Target, a bacterial RelE/StbE family mRNA interferase toxin: MVLYKTPSFIRAAKQLIKKNPYISNDFKNTLEKLAEDPFDAQLKTHKLKGRLFGSYACSVNYEIRIIFQLIKDDDKREKIILFEGIGTHDNVY

Starting nanobody, numbered sequentially along its chain like the target: QVQLQESGGGLVMTGGSLRLSCAVSGRTSSNRAVAWFRQAPGKEREFVSGMLVRVGYTYSADSVKDRFTISRDKTKNTVYLQMNSLKPEDTAVYYCAALTGRDIDGGEEPEEYDYWGQGTQVTVSS

Modelled complex:
Amino acid sequence: MVLYKTPSFIRAAKQLIKKNPYISNDFKNTLEKLAEDPFDAQLKTHKLKGRLFGSYACSVNYEIRIIFQLIKDDDKREKIILFEGIGTHDNVY
Amino acid sequence: QVQLQESGGGLVMTGGSLRLSCAVSGRTSSNRAVAWFRQAPGKEREFVSGMLVRVGYTYSADSVKDRFTISRDKTKNTVYLQMNSLKPEDTAVYYCAALTGRDIDGGEEPEEYDYWGQGTQVTVSS
């Protein structure tokens, strides 16, 4: 899987980790699992509805979610994860 | 390795429109993002709008997101900035820049971009 990060995701992730440095290991572990298999059971990945239709959410921990899209690049025969957002349930949905 | 050439600048009245073009040449396959920046006299260069070129995702500064649209023509290797409802505060030199580094895919900071065009002047008169 090829990982792409939007500028808004990078800003939100930096702010979240700066405010909550103890989640850094959970965050790193979550990204590693996503790169291996975005549907790993531990991630609790699910499709989103409404205004976020077409995106997925997974869990970093009990509170923190990552919002992403899965994009297939047929020309390069690669699968892309585009990270769009990170935060608590109320802040990302 | 990557060359960028802006065009389309000029003088326009408040409320008017312009479309800027950025021709991208050289080793374009390693480009991760192409973005527009601008610099008004006496101010620092600021982010305007950008595109993650492989996935087509666009992002813009809040101050322009309702008025400016970034787009591209893949067949011409050209990125555009459509600027509508122009205001005098939009007066600046507009730069096109390419990000080819491996640490991030796109950004809003000038230091993150590796290659720059020479700029095109946009002047919005009242």

The site spanned the target's first strand (Val2 to Lys5), a neighbouring sheet surface bearing Ile71, Ile80 and Leu82, and a helix carrying Pro7, Ile10 and Arg11. The nanobody's CDR2 lay over the sheet, while CDR3 met the first strand and helix. All structures and binding outcomes here came from computer prediction, and none was measured experimentally.

V55R+Y59F, both in CDR2, weakened predicted binding. Val55 had rested against the target's Tyr4, Ile71 and Ile80, and Tyr59 against its Pro7. No reliable pose emerged. A charge may have suited Val55's nonpolar pocket poorly, though the lost Tyr59 hydroxyl could also have mattered.

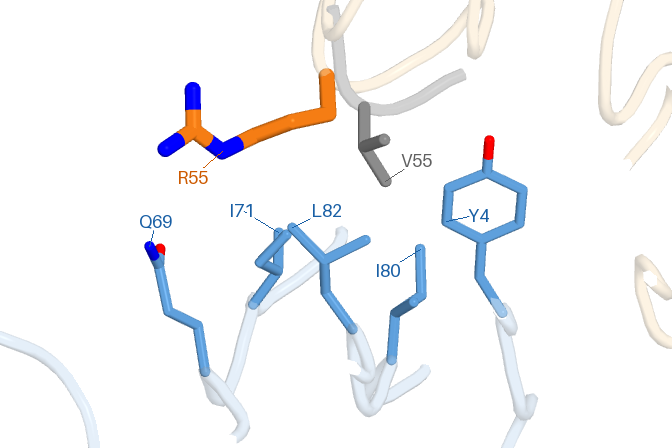
V55R beside target Tyr4, Ile71 and Ile80, with the old side chain gray, the new one orange and target residues blue. Only one of the repeated predictions is pictured each time, with dashes for its possible hydrogen bonds; the text follows the consensus of the predictions, so the two can differ.

L52Q+V55Y also scored below the starting design. Leu52 in CDR2 had only grazed the target's Lys5, Thr6 and Leu82. The mutant's placement was uncertain, but polar glutamine beside Leu82 or a bulky ring in Val55's pocket could have been responsible.

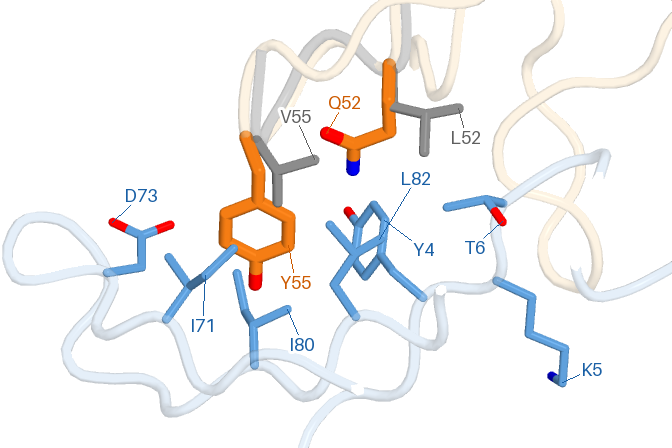
L52Q+V55Y laid onto the earlier pose, with target Tyr4, Ile71, Ile80 and Leu82.

With L52F+Y57R, computed binding rose sharply. Phe52 packed against the target's Tyr4, Lys5, Thr6 and Leu82, apparently filling space that leucine had left. Position 57 in CDR2 exchanged packing on target Thr6 and Leu82 for a salt bridge to Glu84. In CDR1, Ser29 and Arg32 gained hydrogen bonds to target Lys76 and Tyr4, respectively, while CDR2's Arg54 lost its salt bridge to Glu78 and an unfavourable approach to Lys76. The pair, whose contributions could not be separated, became the current lead.

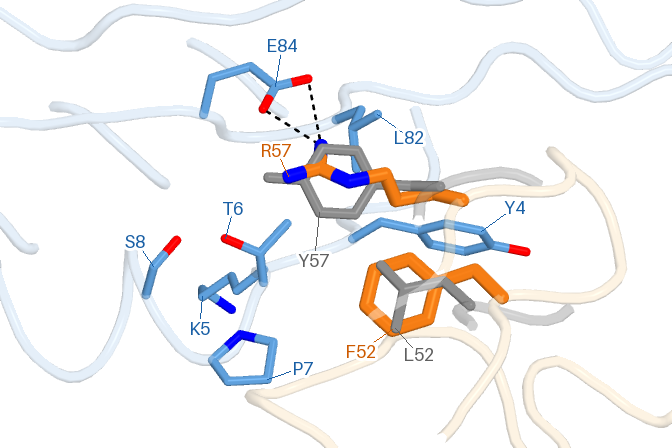
L52F+Y57R with target Tyr4, Lys5, Thr6, Leu82 and Glu84.

S29N+G106H scored far below the current lead. The backbone of Ser29 had hydrogen-bonded to target Lys76, and that of Gly106 in CDR3 to the backbone of target Lys5. Without a dependable pose, this mutant alone could not show which change was costly.

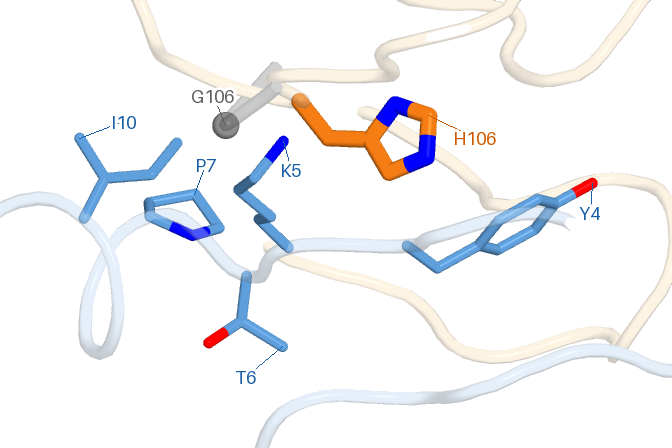
G106H near target Lys5, Pro7 and Ile10.

Computed binding went down with S29E+R32K. Glu29 made no lasting contact, although the target's Lys76 offered an opposite charge. Lys32 kept arginine's packing on target Tyr4 and salt bridge to Glu78, but dropped the hydrogen bond to Tyr4. Either lost hydrogen bond might have contributed.

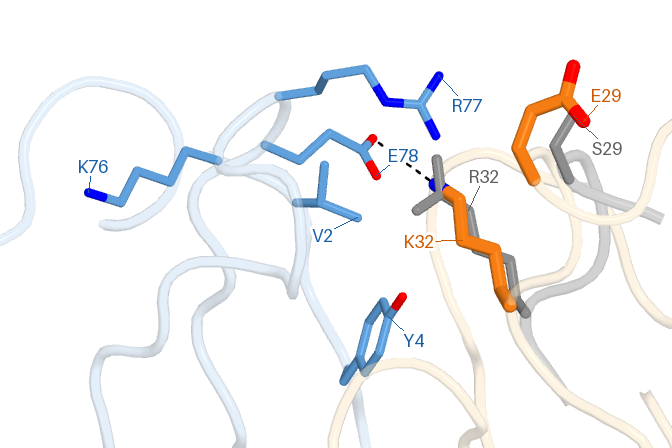
S29E+R32K with target Tyr4, Lys76 and Glu78.

V55A+D105S made predicted binding much weaker. Ala55 still touched target Tyr4 but no longer reached Ile71 or Ile80. In CDR3, Asp105 had formed a salt bridge with target Lys5, which neutral serine merely brushed, and the binder's Asp103 lost its hydrogen bond to the Leu3 backbone. Both nonpolar and charged contacts had thus been removed.

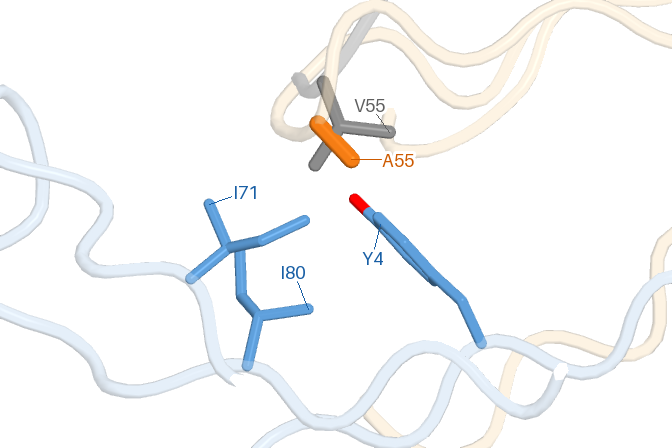
V55A with target Tyr4, Ile71 and Ile80.

S29Y+R102V lowered computed binding. Tyr29 lost the backbone hydrogen bond to target Lys76 and found no replacement. Position 102 in CDR3 stayed marginal, with arginine skimming target Met1 and Val2, and valine skimming Val2 and Leu3.

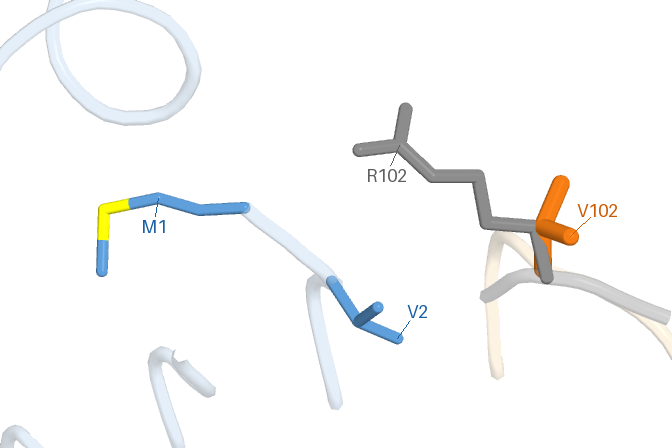
R102V beside target Met1 and Val2.

S29N alone left predicted binding essentially unchanged, and the current lead stayed. Asn29 preserved the hydrogen bond to target Lys76, which used the binder's backbone. This pointed to His106 as the likely problem in S29N+G106H.

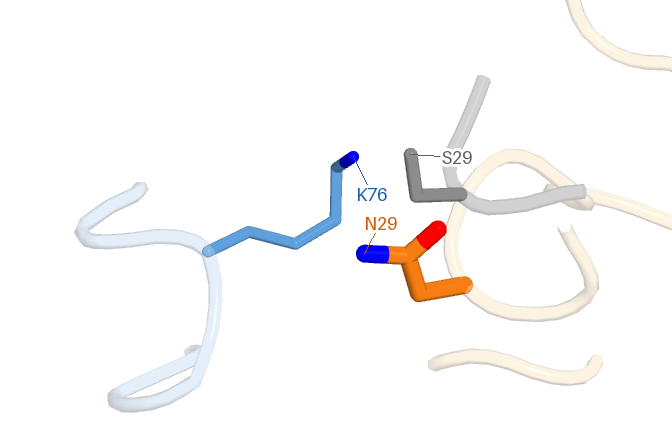
S29N beside target Lys76.

R32Y scored above the current lead and replaced it. Tyr32 itself made no steady contact, giving up arginine's interactions with target Tyr4 and Glu78. Instead, the binder's Asn31 hydrogen-bonded to and packed against Tyr4, while Ser30 leaned on target Lys76 as Ser29 released it. The benefit was probably indirect, through a rearranged CDR1.

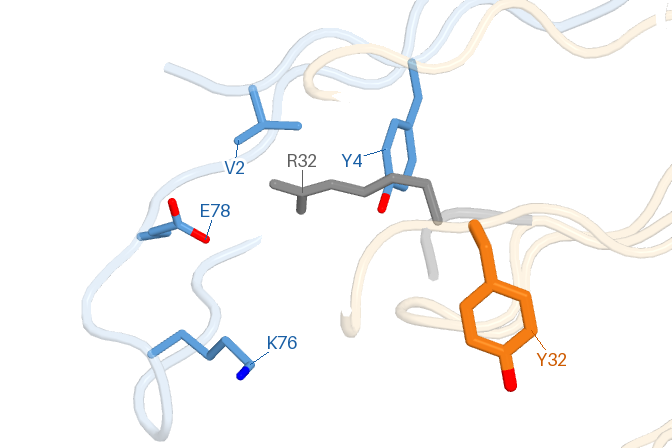
R32Y with target Val2, Tyr4, Lys76 and Glu78.

Predicted binding grew stronger with G101P+G106L, and both CDR3 mutations were carried forward. Leu106 kept the backbone bond to target Lys5 and added packing on Pro7, so size alone seemed not to explain histidine's earlier result. Position 101 had no steady contact before or after, though proline may have stiffened the loop. The binder's Arg102 now engaged the target's Met1 backbone, Val2 and Glu78, while Ser30 and Asp105 lost their packing on target Lys76 and Ile10, respectively. Neither mutation was tested alone.

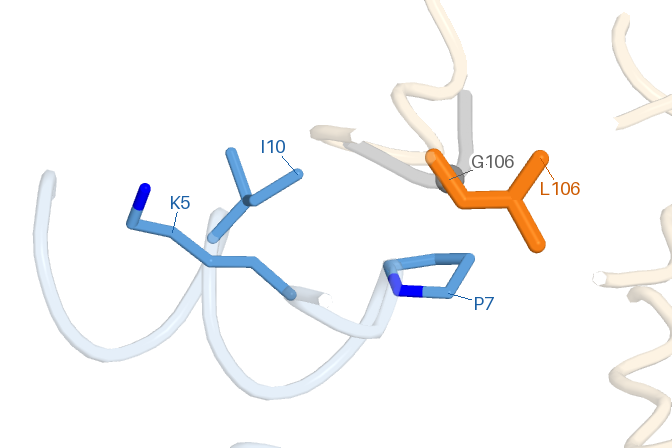
G106L with target Lys5, Pro7 and Ile10.

I104V in CDR3 sent computed binding steeply down. Like isoleucine, valine paired its backbone with target Leu3 and Lys5 and packed on Tyr4, so its own contacts did not explain the drop. Elsewhere, the binder's Arg102 lost target Met1 and Val2, and Val55 lost Ile71, despite new packing by Asn31 and Asp105. Removing one carbon may have shifted how the loops sat.

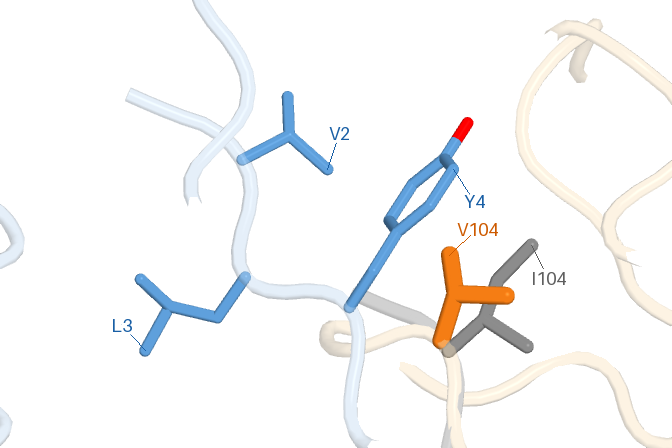
I104V against target Val2, Leu3 and Tyr4.

I104V+D105I likewise scored far below the current lead. Val104 again kept its contacts. Ile105 packed on target Lys5 and Ile10 but could not form a salt bridge, a role the binder's Asp103 took over. Arg102 lost target Met1, Val2 and Glu78. Because I104V was already costly, the effect of D105I remained unclear.

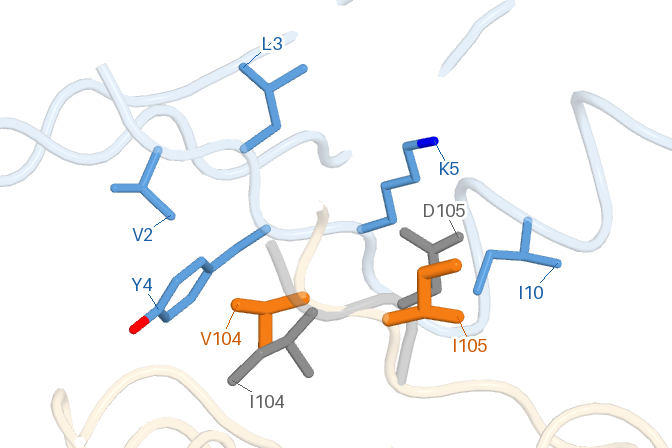
I104V+D105I with target Leu3, Tyr4, Lys5 and Ile10.

For F52L+R57L, predicted binding was much weaker. In the current lead, Phe52 covered target Tyr4, Thr6 and Leu82, while Arg57 hydrogen-bonded to Gln69 and lay on Leu82. The mutant could not be placed reliably, but leucines would offer less surface at 52 and no side-chain hydrogen bond at 57.

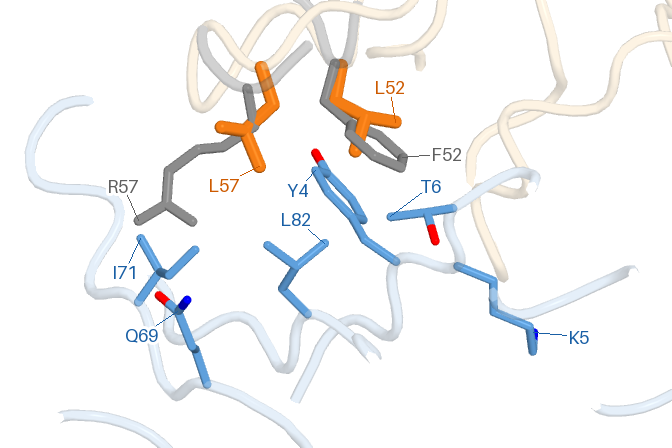
F52L+R57L with target Tyr4, Thr6, Gln69 and Leu82.

D103S+D105V brought a large fall in computed binding and no trustworthy pose. Asp103 had packed on target Leu3 and hydrogen-bonded to its backbone, and Asp105 had paired with Lys5. Removing both carboxylates plausibly left that lysine without a charged partner.

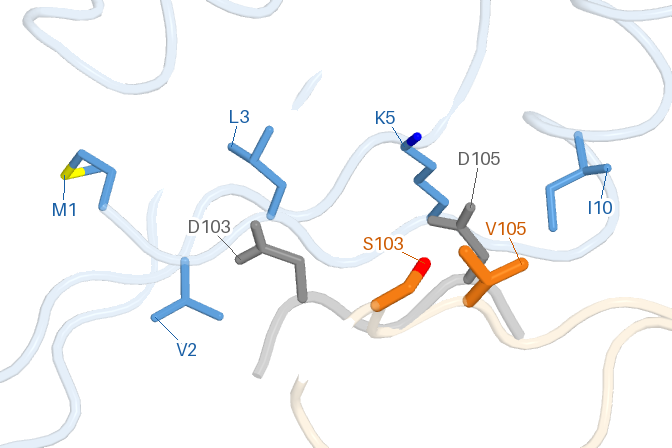
D103S+D105V with target Leu3, Lys5 and Ile10.

F52Y+R57Q, too, scored far below the current lead. Its pose was unresolved despite the modest chemical changes. A hydroxyl might have fitted poorly where Phe52 met target Tyr4 and Leu82, or shorter, neutral glutamine might have missed Arg57's partner, Gln69.

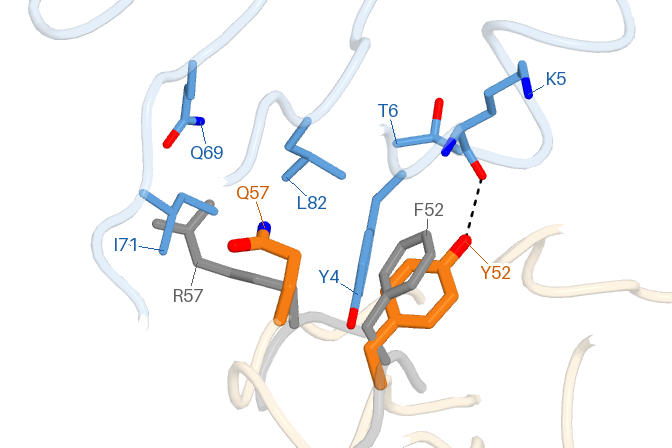
F52Y+R57Q with target Tyr4, Thr6, Gln69 and Leu82.

Computed binding dropped heavily with R102I+I104F. Ile102 kept none of arginine's contacts with target Met1, Val2 and Glu78. Phe104 packed on target Val2 and Tyr4 and kept the backbone bond to Lys5, but lost the one to Leu3. The binder's Arg54 and Val55 also shed packing, suggesting that the disturbance reached CDR2.

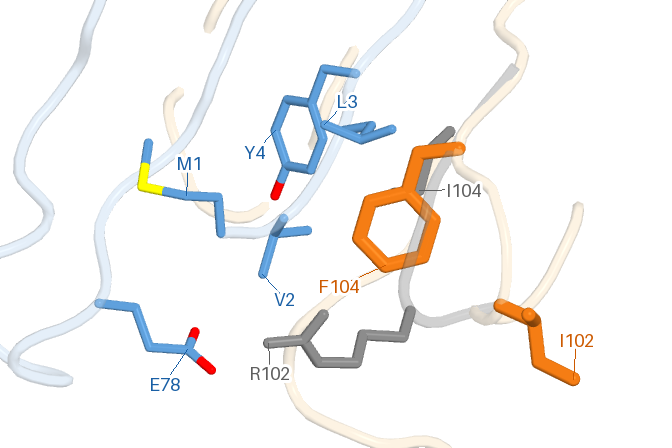
R102I+I104F with target Met1, Val2, Leu3, Tyr4 and Glu78.

The best design was therefore R32Y+L52F+Y57R+G101P+G106L, with a confidently modelled interface and predicted binding far stronger than at the start.

Final sequence: QVQLQESGGGLVMTGGSLRLSCAVSGRTSSNYAVAWFRQAPGKEREFVSGMFVRVGRTYSADSVKDRFTISRDKTKNTVYLQMNSLKPEDTAVYYCAALTPRDIDLGEEPEEYDYWGQGTQVTVSS

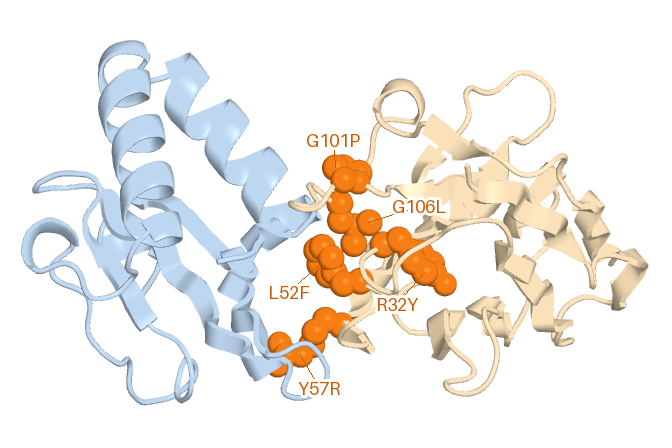
The final complex, with the target pale blue, the binder pale orange and the changed side chains as orange spheres.

The predictions favoured a binder that paired with the target's first strand and surrounded Tyr4. In CDR3, this meant backbone bonds from positions 104 and 106, with isoleucine at 104 and leucine at 106 against target Pro7. In CDR2, it meant phenylalanine at 52 and a compact valine at 55 on the nonpolar sheet, with arginine at 57 reaching target Gln69. In CDR1, tyrosine at 32 was preferred, with Asn31 bonding to Tyr4.

Around this core, the favoured design matched charges: binder Arg54 with target Asp73 and Glu78, Arg102 with Glu78, Asp105 with Lys5, Glu108 with Arg11 and Glu112 with Lys14. The clearest change to avoid was shortening Ile104 to valine. With less certainty, because the mutations came in pairs, the predictions also disfavoured histidine at 106, replacing Phe52, Val55, Arg57 or Arg102, and stripping the acids from 103 and 105.